# Substitutions in a minibinder against a Cupriavidus DUF2591 protein

The target was the DUF2591 domain-containing protein from Cupriavidus.

Target sequence: MKVSELQEGLLDYWVAKALGDREISMRDGKCESRFHPDFDFHLFSPTVAWHEAGPIIQANNIQIGPPTGAVHRYGGPNAGWGPSGFWSACTWHAGVDGKRAFGHDKDSPLVAAMRCYVMLKFGREVPEVTQ

Starting binder sequence: SKISPKDQKALEKLIRELGEKYKNDLHTLSFRVAALVLANHKLSKKQEDELFERLEDVVNEYEGDPQRVVEESIKVAIDVVNQ

This is the structural model for those sequences.
């Protein structure tokens, strides 16, 4: 499965796997985690929660870029400058596959950043999750 | 369908302009080339993934030679659009 295809709870799952420091439980398509067996599982959603994503972004020097605001369109009724379409993320650290990690998403800087982080730790593809 | 000669010339010119602007930030160059292609051509999800991956591969392989990155990025963009 391509990292670029990971969304929502499944993307959150692979972020938790990449961190490697917690127990993971999937429940109704949402990723839950806990640090110790004595505690309950709690929602883990770095793709929407800045307080969960922020430490990951900082620790891995993930650069986030907004949509460019404009790209050049060279044909049709909309020729000229128009809006660009995605949030981007990258890091200068070499990934596990020897390639630079990156991510993108139309709407979310956190999805872009978390795809970048998963790619950094696992490369461009991850195993299919059957559950 | 193949890119028209007019559109190919425009794409090459614009990628060279992006290369000059971002010669010191080749990963931003890679994202800007991808945005340019996506704004001007409908790509399947497979084509889009290939575009991002191949453009990043060009930067990784040739990062010491910005002009080479531009030339190879043009080839990647045209090849992906023509798929």
């Amino acid at each position: 499965m391509k990292v670029s295809e990971l969304q929502e709870g499944l993307l959150d799952y692979w972020v938790a796997k990449a961190l490697g420091d917690r127990e993971i439980s999937m429940r109704d398509g949402k990723c839950e985690s806990r640090f110790h067996p004595d505690f309950d599982f709690h929602l883990f959603s770095p793709t929407v929660a800045w307080h969960e994503a922020g430490p990951i972004i900082q620790a891995n020097n993930i650069q986030i870029g907004p949509p460019t605001g404009a790209v050049h369109r060279y044909g049709g009724p909309n020729a000229g400058w128009g809006p660009s379409g995605f949030w981007s993320a990258c890091t200068w650290h070499a990934g596990v596959d020897g390639k630079r990690a990156f991510g993108h998403d139309k709407d979310s800087p956190l999805v872009a950043a978390m795809r970048c982080y998963v790619m950094l730790k696992f490369g461009r593809e991850v195993p299919e999750v059957t559950q | 369908s193949k890119i028209s000669p007019k559109d190919q010339k425009a794409l090459e010119k614009l990628i060279r302009e992006l290369g000059e602007k971002y010669k010191n930030d080749l990963h931003t160059l890679s994202f800007r080339v991808a945005a340019l292609v996506l704004a001007n051509h409908k790509l399947s999800k497979k084509q889009e993934d290939e575009l991002f991956e191949r453009l990043e591969d060009v930067v990784n392989e040739y990062e010491g030679d910005p002009q080479r990155v531009v030339e190879e990025s043009i080839k990647v963009a045209i090849d992906v659009v023509n798929q």

Every structure here was predicted, and every binding outcome was computed from those structures rather than measured.

Design 1. Predicted binding strength for the Phe31Leu variant was lower than for the starting binder, the first working design. From the binder's second helix, Phe31 had rested against the target's Phe86, Ser88, Cys90 and Phe102, whereas leucine reached only Ser88. Leucine is also hydrophobic, so the loss suggested that this patch needed the breadth of an aromatic ring. Phe31 stayed.

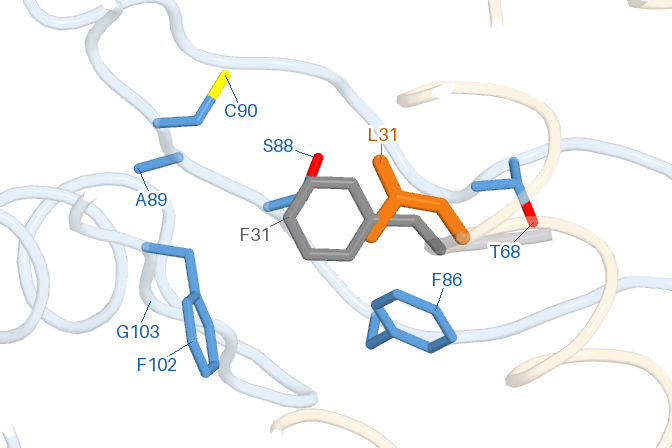
Phe31Leu, with the old side chain in gray, the new one in orange and target residues, including Phe86, Ser88, Cys90 and Phe102, in blue. These views use one predicted model apiece and draw its polar contacts as dashes; the text follows the consensus of the predictions, so the two can differ.

Design 2. According to the model, Asp57Tyr likely diminished binding a great deal. Asp57, in the binder's third helix, had formed salt bridges with the target's Lys99 and Arg124. Tyrosine only grazed Lys99, and binder Phe52 lost touch with target Phe102. A bulky neutral ring was probably a poor replacement for a carboxylate beside these positive charges, and the aspartate was retained.

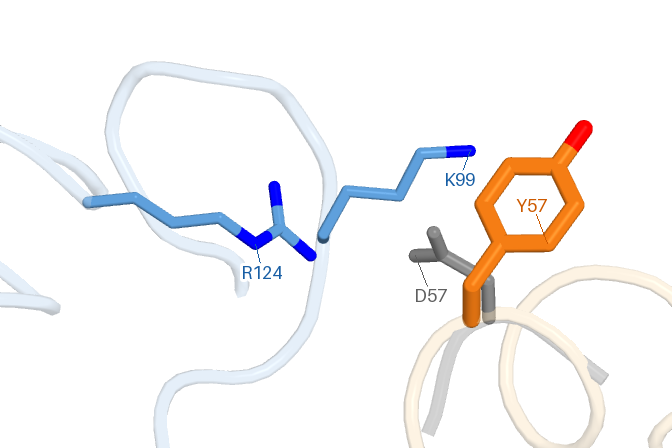
Asp57Tyr beside the target's Lys99 and Arg124.

Design 3. Ala34Leu, compared with the working design, was predicted to reduce affinity sharply. Alanine at this second-helix position had scarcely reached target Phe86. Leucine did lie against that ring, and binder Phe31 gained a contact with target Ala89, but binder Phe52 lost its own contact with Phe86. The larger side chain may have crowded a surface that its neighbours already covered, and it was not kept.

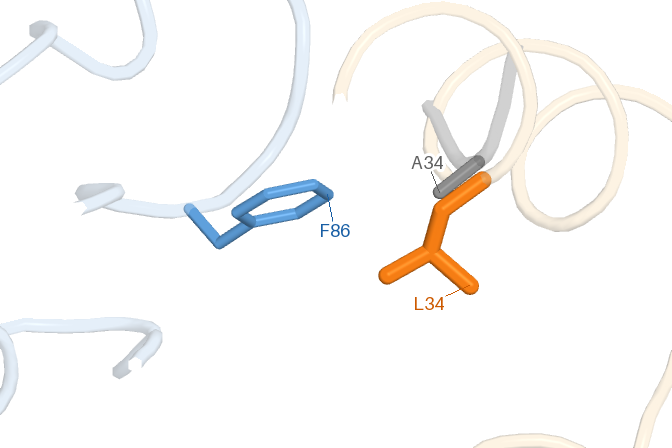
Ala34Leu next to the target's Phe86.

Design 4. The Glu56Arg variant, modelled in complex with the target, seemed a much weaker binder. Glu56, in the third helix, had leaned on target Phe102. Arginine kept that contact, reached the target's Met119 and formed a salt bridge with its Asp97, but also brought positive charge close to its Arg124. Elsewhere, binder Glu48 and Asp49 lost their hydrogen bonds to target His104 and Ser4, and binder Phe52 parted from Phe102. Repulsion and these losses plausibly outweighed the new salt bridge, and the arginine was dropped.

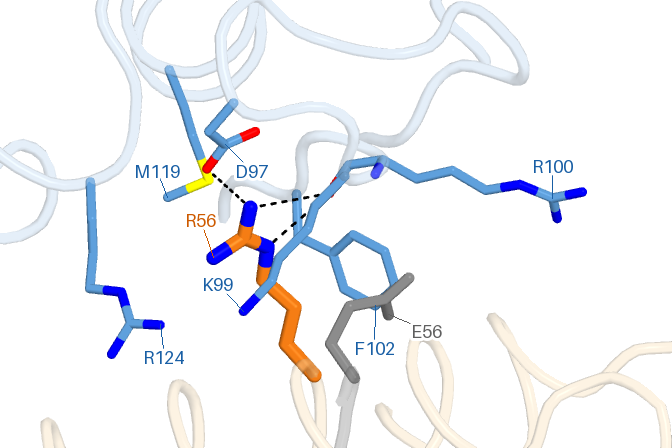
Glu56Arg among target residues including Asp97, Phe102, Met119 and Arg124.

Design 5. The predicted effect of Glu56Asn was that binding got stronger. Asparagine lay against target Phe102, as glutamate had. Binder Leu14 and His27 gained contacts with target Trp81 and Trp92, respectively, while binder Asp57 lost its salt bridge to target Lys99. Taken with the arginine result, this suggested that a short, neutral side chain suited the site better than a long one of either charge. Glu56Asn entered the working design.

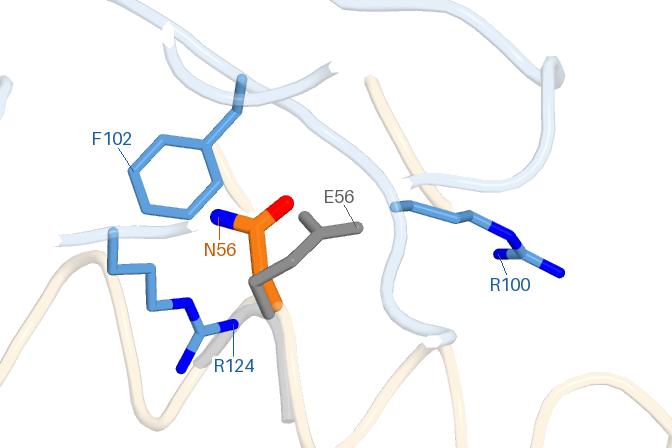
Glu56Asn with the target's Arg100, Phe102 and Arg124.

Design 6. For Asn60Trp, the computed call was that binding stayed about flat. Asn60, in the third helix, had only skimmed the target's loop from Gly98 to Arg100. Tryptophan spread across the target's Trp92, Ala94, Lys99 and Arg100 and hydrogen-bonded to the backbone of Gly98. Binder Arg32 also reached target Gly69, while binder Leu14 left target Trp81. The contacts did not explain why so much added packing brought no clear gain. Asn60 remained.

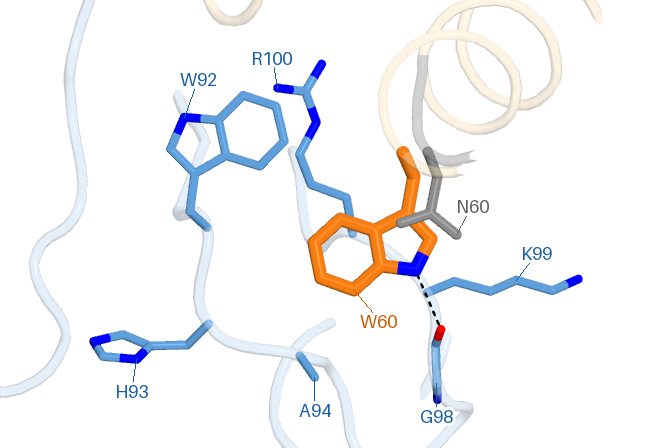
Asn60Trp near target residues including Trp92, Ala94, Gly98, Lys99 and Arg100.

Design 7. Predicted binding strength for the Ala34Ser variant was roughly level with the working design. Serine, like alanine, only brushed target Phe86. Since a small polar residue was tolerated where leucine had been costly, size appeared to matter more than hydrophobicity here. The working design kept alanine.

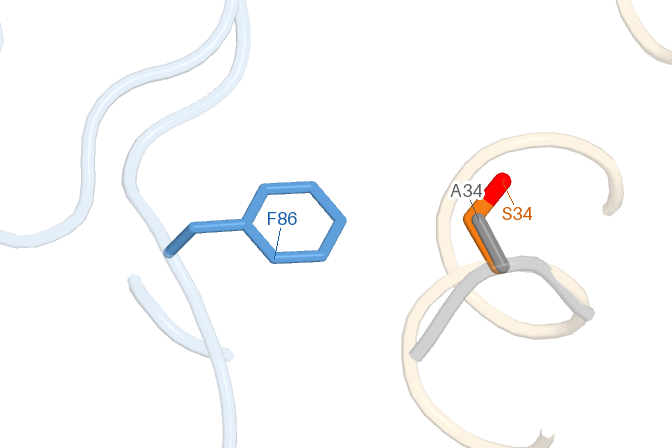
Ala34Ser next to the target's Phe86.

Design 8. From what the model said, His27Met likely enhanced binding. In the working design, this second-helix histidine had touched the target's Cys90, Trp92 and Arg100, and methionine kept only Cys90 and Arg100. Binder Arg32 gained target Gly69, and binder Leu14 lost target Trp81. These contacts offered no clear explanation, although a flexible, nonpolar side chain may have fitted better against cysteine and the aliphatic stem of arginine. His27Met was carried forward alongside Glu56Asn.

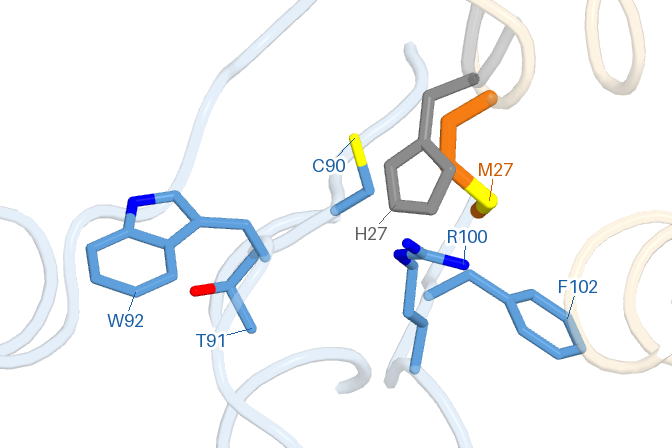
His27Met among target residues including Cys90, Trp92 and Arg100.

Design 9. Ala35Trp, compared with the working design, was predicted to reduce affinity greatly. Ala35, in the second helix, had sat against target Phe86, and tryptophan extended that contact to Gly85. However, binder Phe31 and Arg32 lost their contacts with target Ala89 and Gly69, and binder Glu53 lost a backbone hydrogen bond with target Arg124. The indole was probably too large to fit without shifting other parts of the interface, and Ala35 stayed.

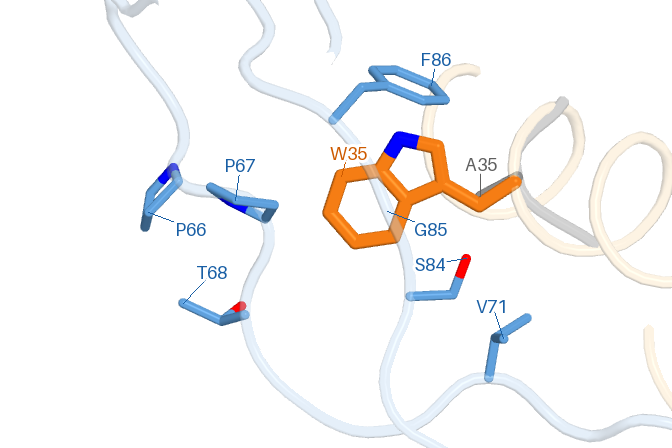
Ala35Trp with target residues including Thr68, Val71, Gly85 and Phe86.

Design 10. Modelled with the target, the Phe52Trp variant seemed a weaker binder. Phe52, in the third helix, had nestled among the target's Phe86, Phe102 and His104. Tryptophan kept those partners and added a hydrogen bond to His104, but binder Phe31 came away from Phe86. The larger ring may have disturbed the shared aromatic cluster by more than a hydrogen bond could repay. Phenylalanine was retained.

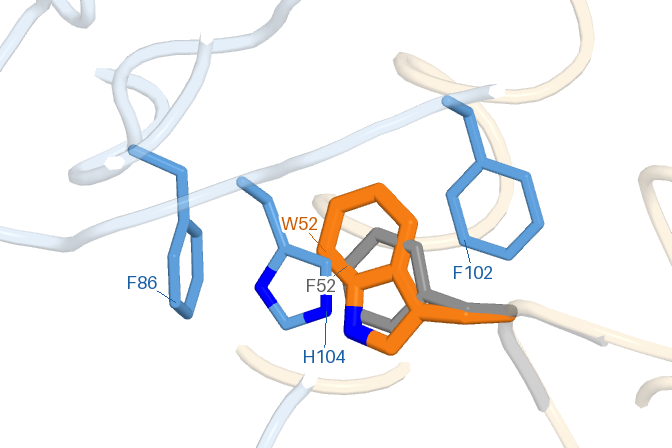
Phe52Trp beside the target's Phe86, Phe102 and His104.

Design 11. The expected effect of Glu53Gln was that binding got much weaker. Glu53, in the third helix, had made a salt bridge with target Lys2 and both packing and a backbone hydrogen bond with target Arg124. Glutamine preserved only the packing. Binder Arg32 also lost target Gly69, and binder Ala39 lost target Val71 and Arg73. Because glutamine is nearly the same shape as glutamate, the missing charge was the likeliest cause. Glu53 was kept.

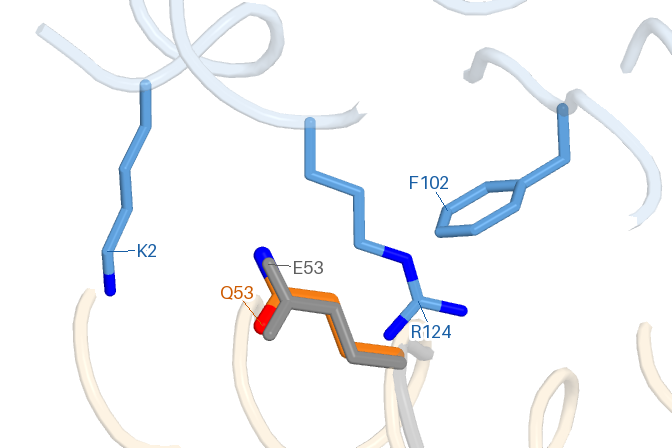
Glu53Gln with the target's Lys2, Phe102 and Arg124.

Design 12. The prediction for Leu11Ala was that binding went far down. Leu11, in the first helix, had lain against target Tyr74, a loop residue also contacted by the binder's Asp7, Ala10 and Leu14. The alanine variant could not be placed reliably on the target, so its contacts were unknown. Shortening the side chain may have removed important cover from the tyrosine or unsettled the binder's own fold. Leucine stayed.

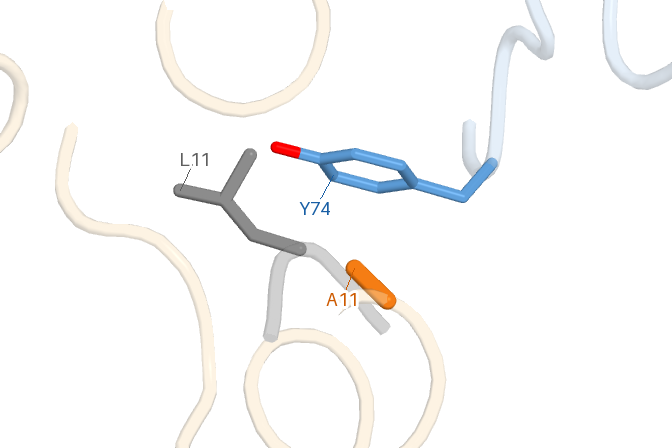
Leu11Ala, laid onto the earlier design's pose, beside the target's Tyr74.

Design 13. Predicted binding strength for the Asp57Arg variant was far lower than for the working design, in which Asp57 again bridged to both target Lys99 and Arg124. Arginine gave up those salt bridges and set its positive charge against Arg124. Contacts shifted elsewhere too: binder Glu53 gained a salt bridge with Arg124, for example, while binder Asp49 and Phe52 lost target Ser4 and Phe102. With the tyrosine result, this pointed to a need for negative charge, and Asp57 remained.

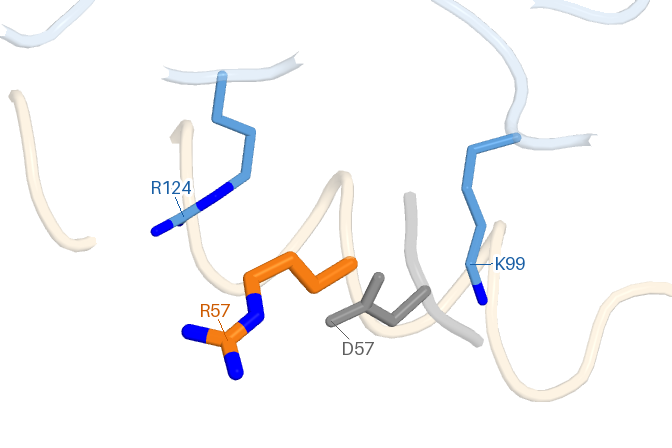
Asp57Arg beside the target's Lys99 and Arg124.

Design 14. According to the model, Thr28Ile likely had little effect on binding. Both side chains made only glancing contact with target Gln63 from the second helix. Exchanging a hydroxyl for more hydrocarbon presumably mattered little so near the edge of the interface. The substitution was not adopted.

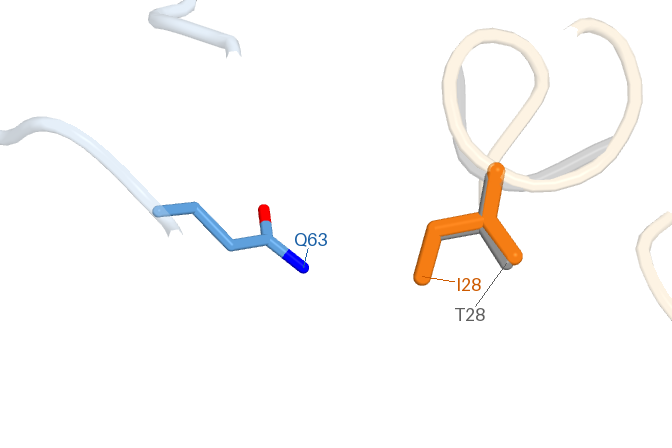
Thr28Ile near the target's Gln63.

Design 15. Phe31Tyr, compared with the working design, was predicted to reduce affinity by a wide margin. Tyrosine kept the ring's contacts with the target's Phe86, Ser88, Ala89 and Cys90 and hydrogen-bonded to the backbone of Ala89. It lost target Phe102, however, and binder Arg32 lost target Gly69. Accommodating the hydroxyl may have displaced the ring. Leucine had also lost Phe102, which suggested that this contact mattered, and Phe31 again stayed.

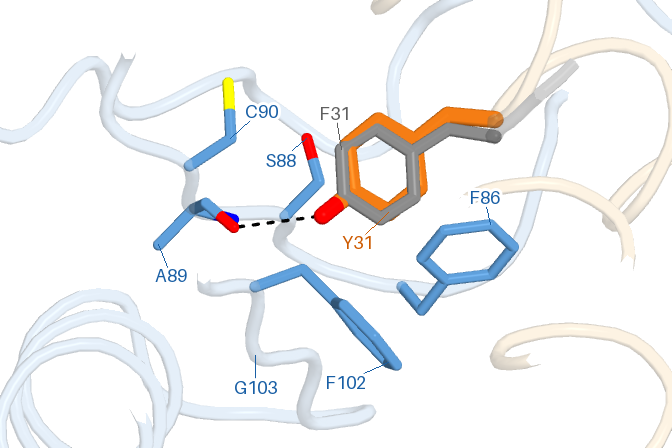
Phe31Tyr among target residues including Phe86, Ser88, Ala89, Cys90 and Phe102.

Design 16. The Ser30Met variant, modelled in complex with the target, seemed a stronger binder. Ser30, in the second helix, had made no consistent contact with the target, whereas methionine reached its Phe102. Binder Arg32 and Ala39 lost packing against target Gly69 and Arg73, but the new hydrophobic contact apparently outweighed this, perhaps because a flexible chain could reach the ring without crowding its other partners. Ser30Met was kept.

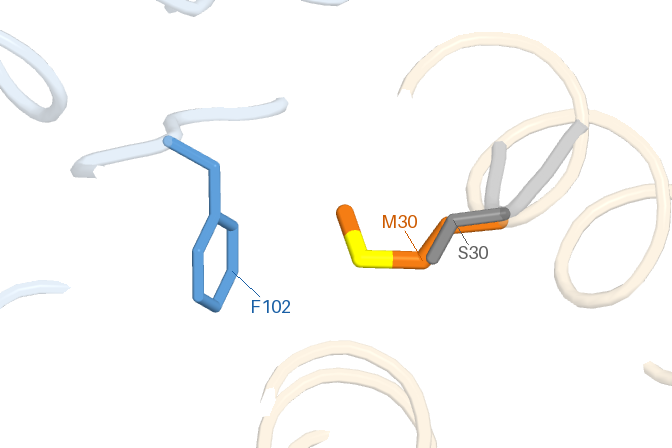
Ser30Met next to the target's Phe102.

The best design overall was His27Met/Ser30Met/Glu56Asn. It was predicted to bind far better than the starting binder, and its interface was modelled with confidence.

Final binder sequence: SKISPKDQKALEKLIRELGEKYKNDLMTLMFRVAALVLANHKLSKKQEDELFERLNDVVNEYEGDPQRVVEESIKVAIDVVNQ

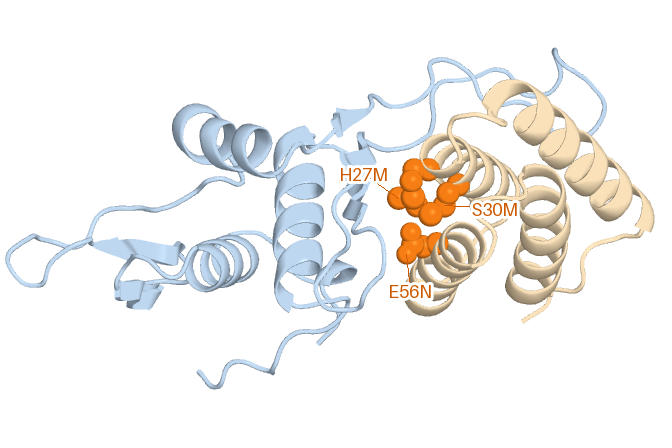
The whole final complex, with the target in pale blue, the binder in pale orange and the His27Met/Ser30Met/Glu56Asn side chains as orange spheres.

The predictions favored a closely fitted hydrophobic centre over the target's Phe86 and Phe102. Phenylalanine was the best residue tried at binder positions 31 and 52, methionine helped at 27 and 30, and small side chains were preferred at 34 and 35. Binder Leu11, against target Tyr74, also appeared to need its hydrophobic bulk.

Along the binder's third helix, the predictions favored acidic residues at 53 and 57, facing the target's Lys2, Lys99 and Arg124. Between them, position 56 did best with a short, neutral asparagine, which in the final model hydrogen-bonded to target Arg124 and the backbone of target Arg100. Binder positions 28 and 60 tolerated the larger residues tried but gained nothing clear from them. The changes to avoid were removing those acids, placing positive charge near Arg124, trimming Leu11, altering the central phenylalanines and adding bulk around Phe86, even when a substitution offered a new contact.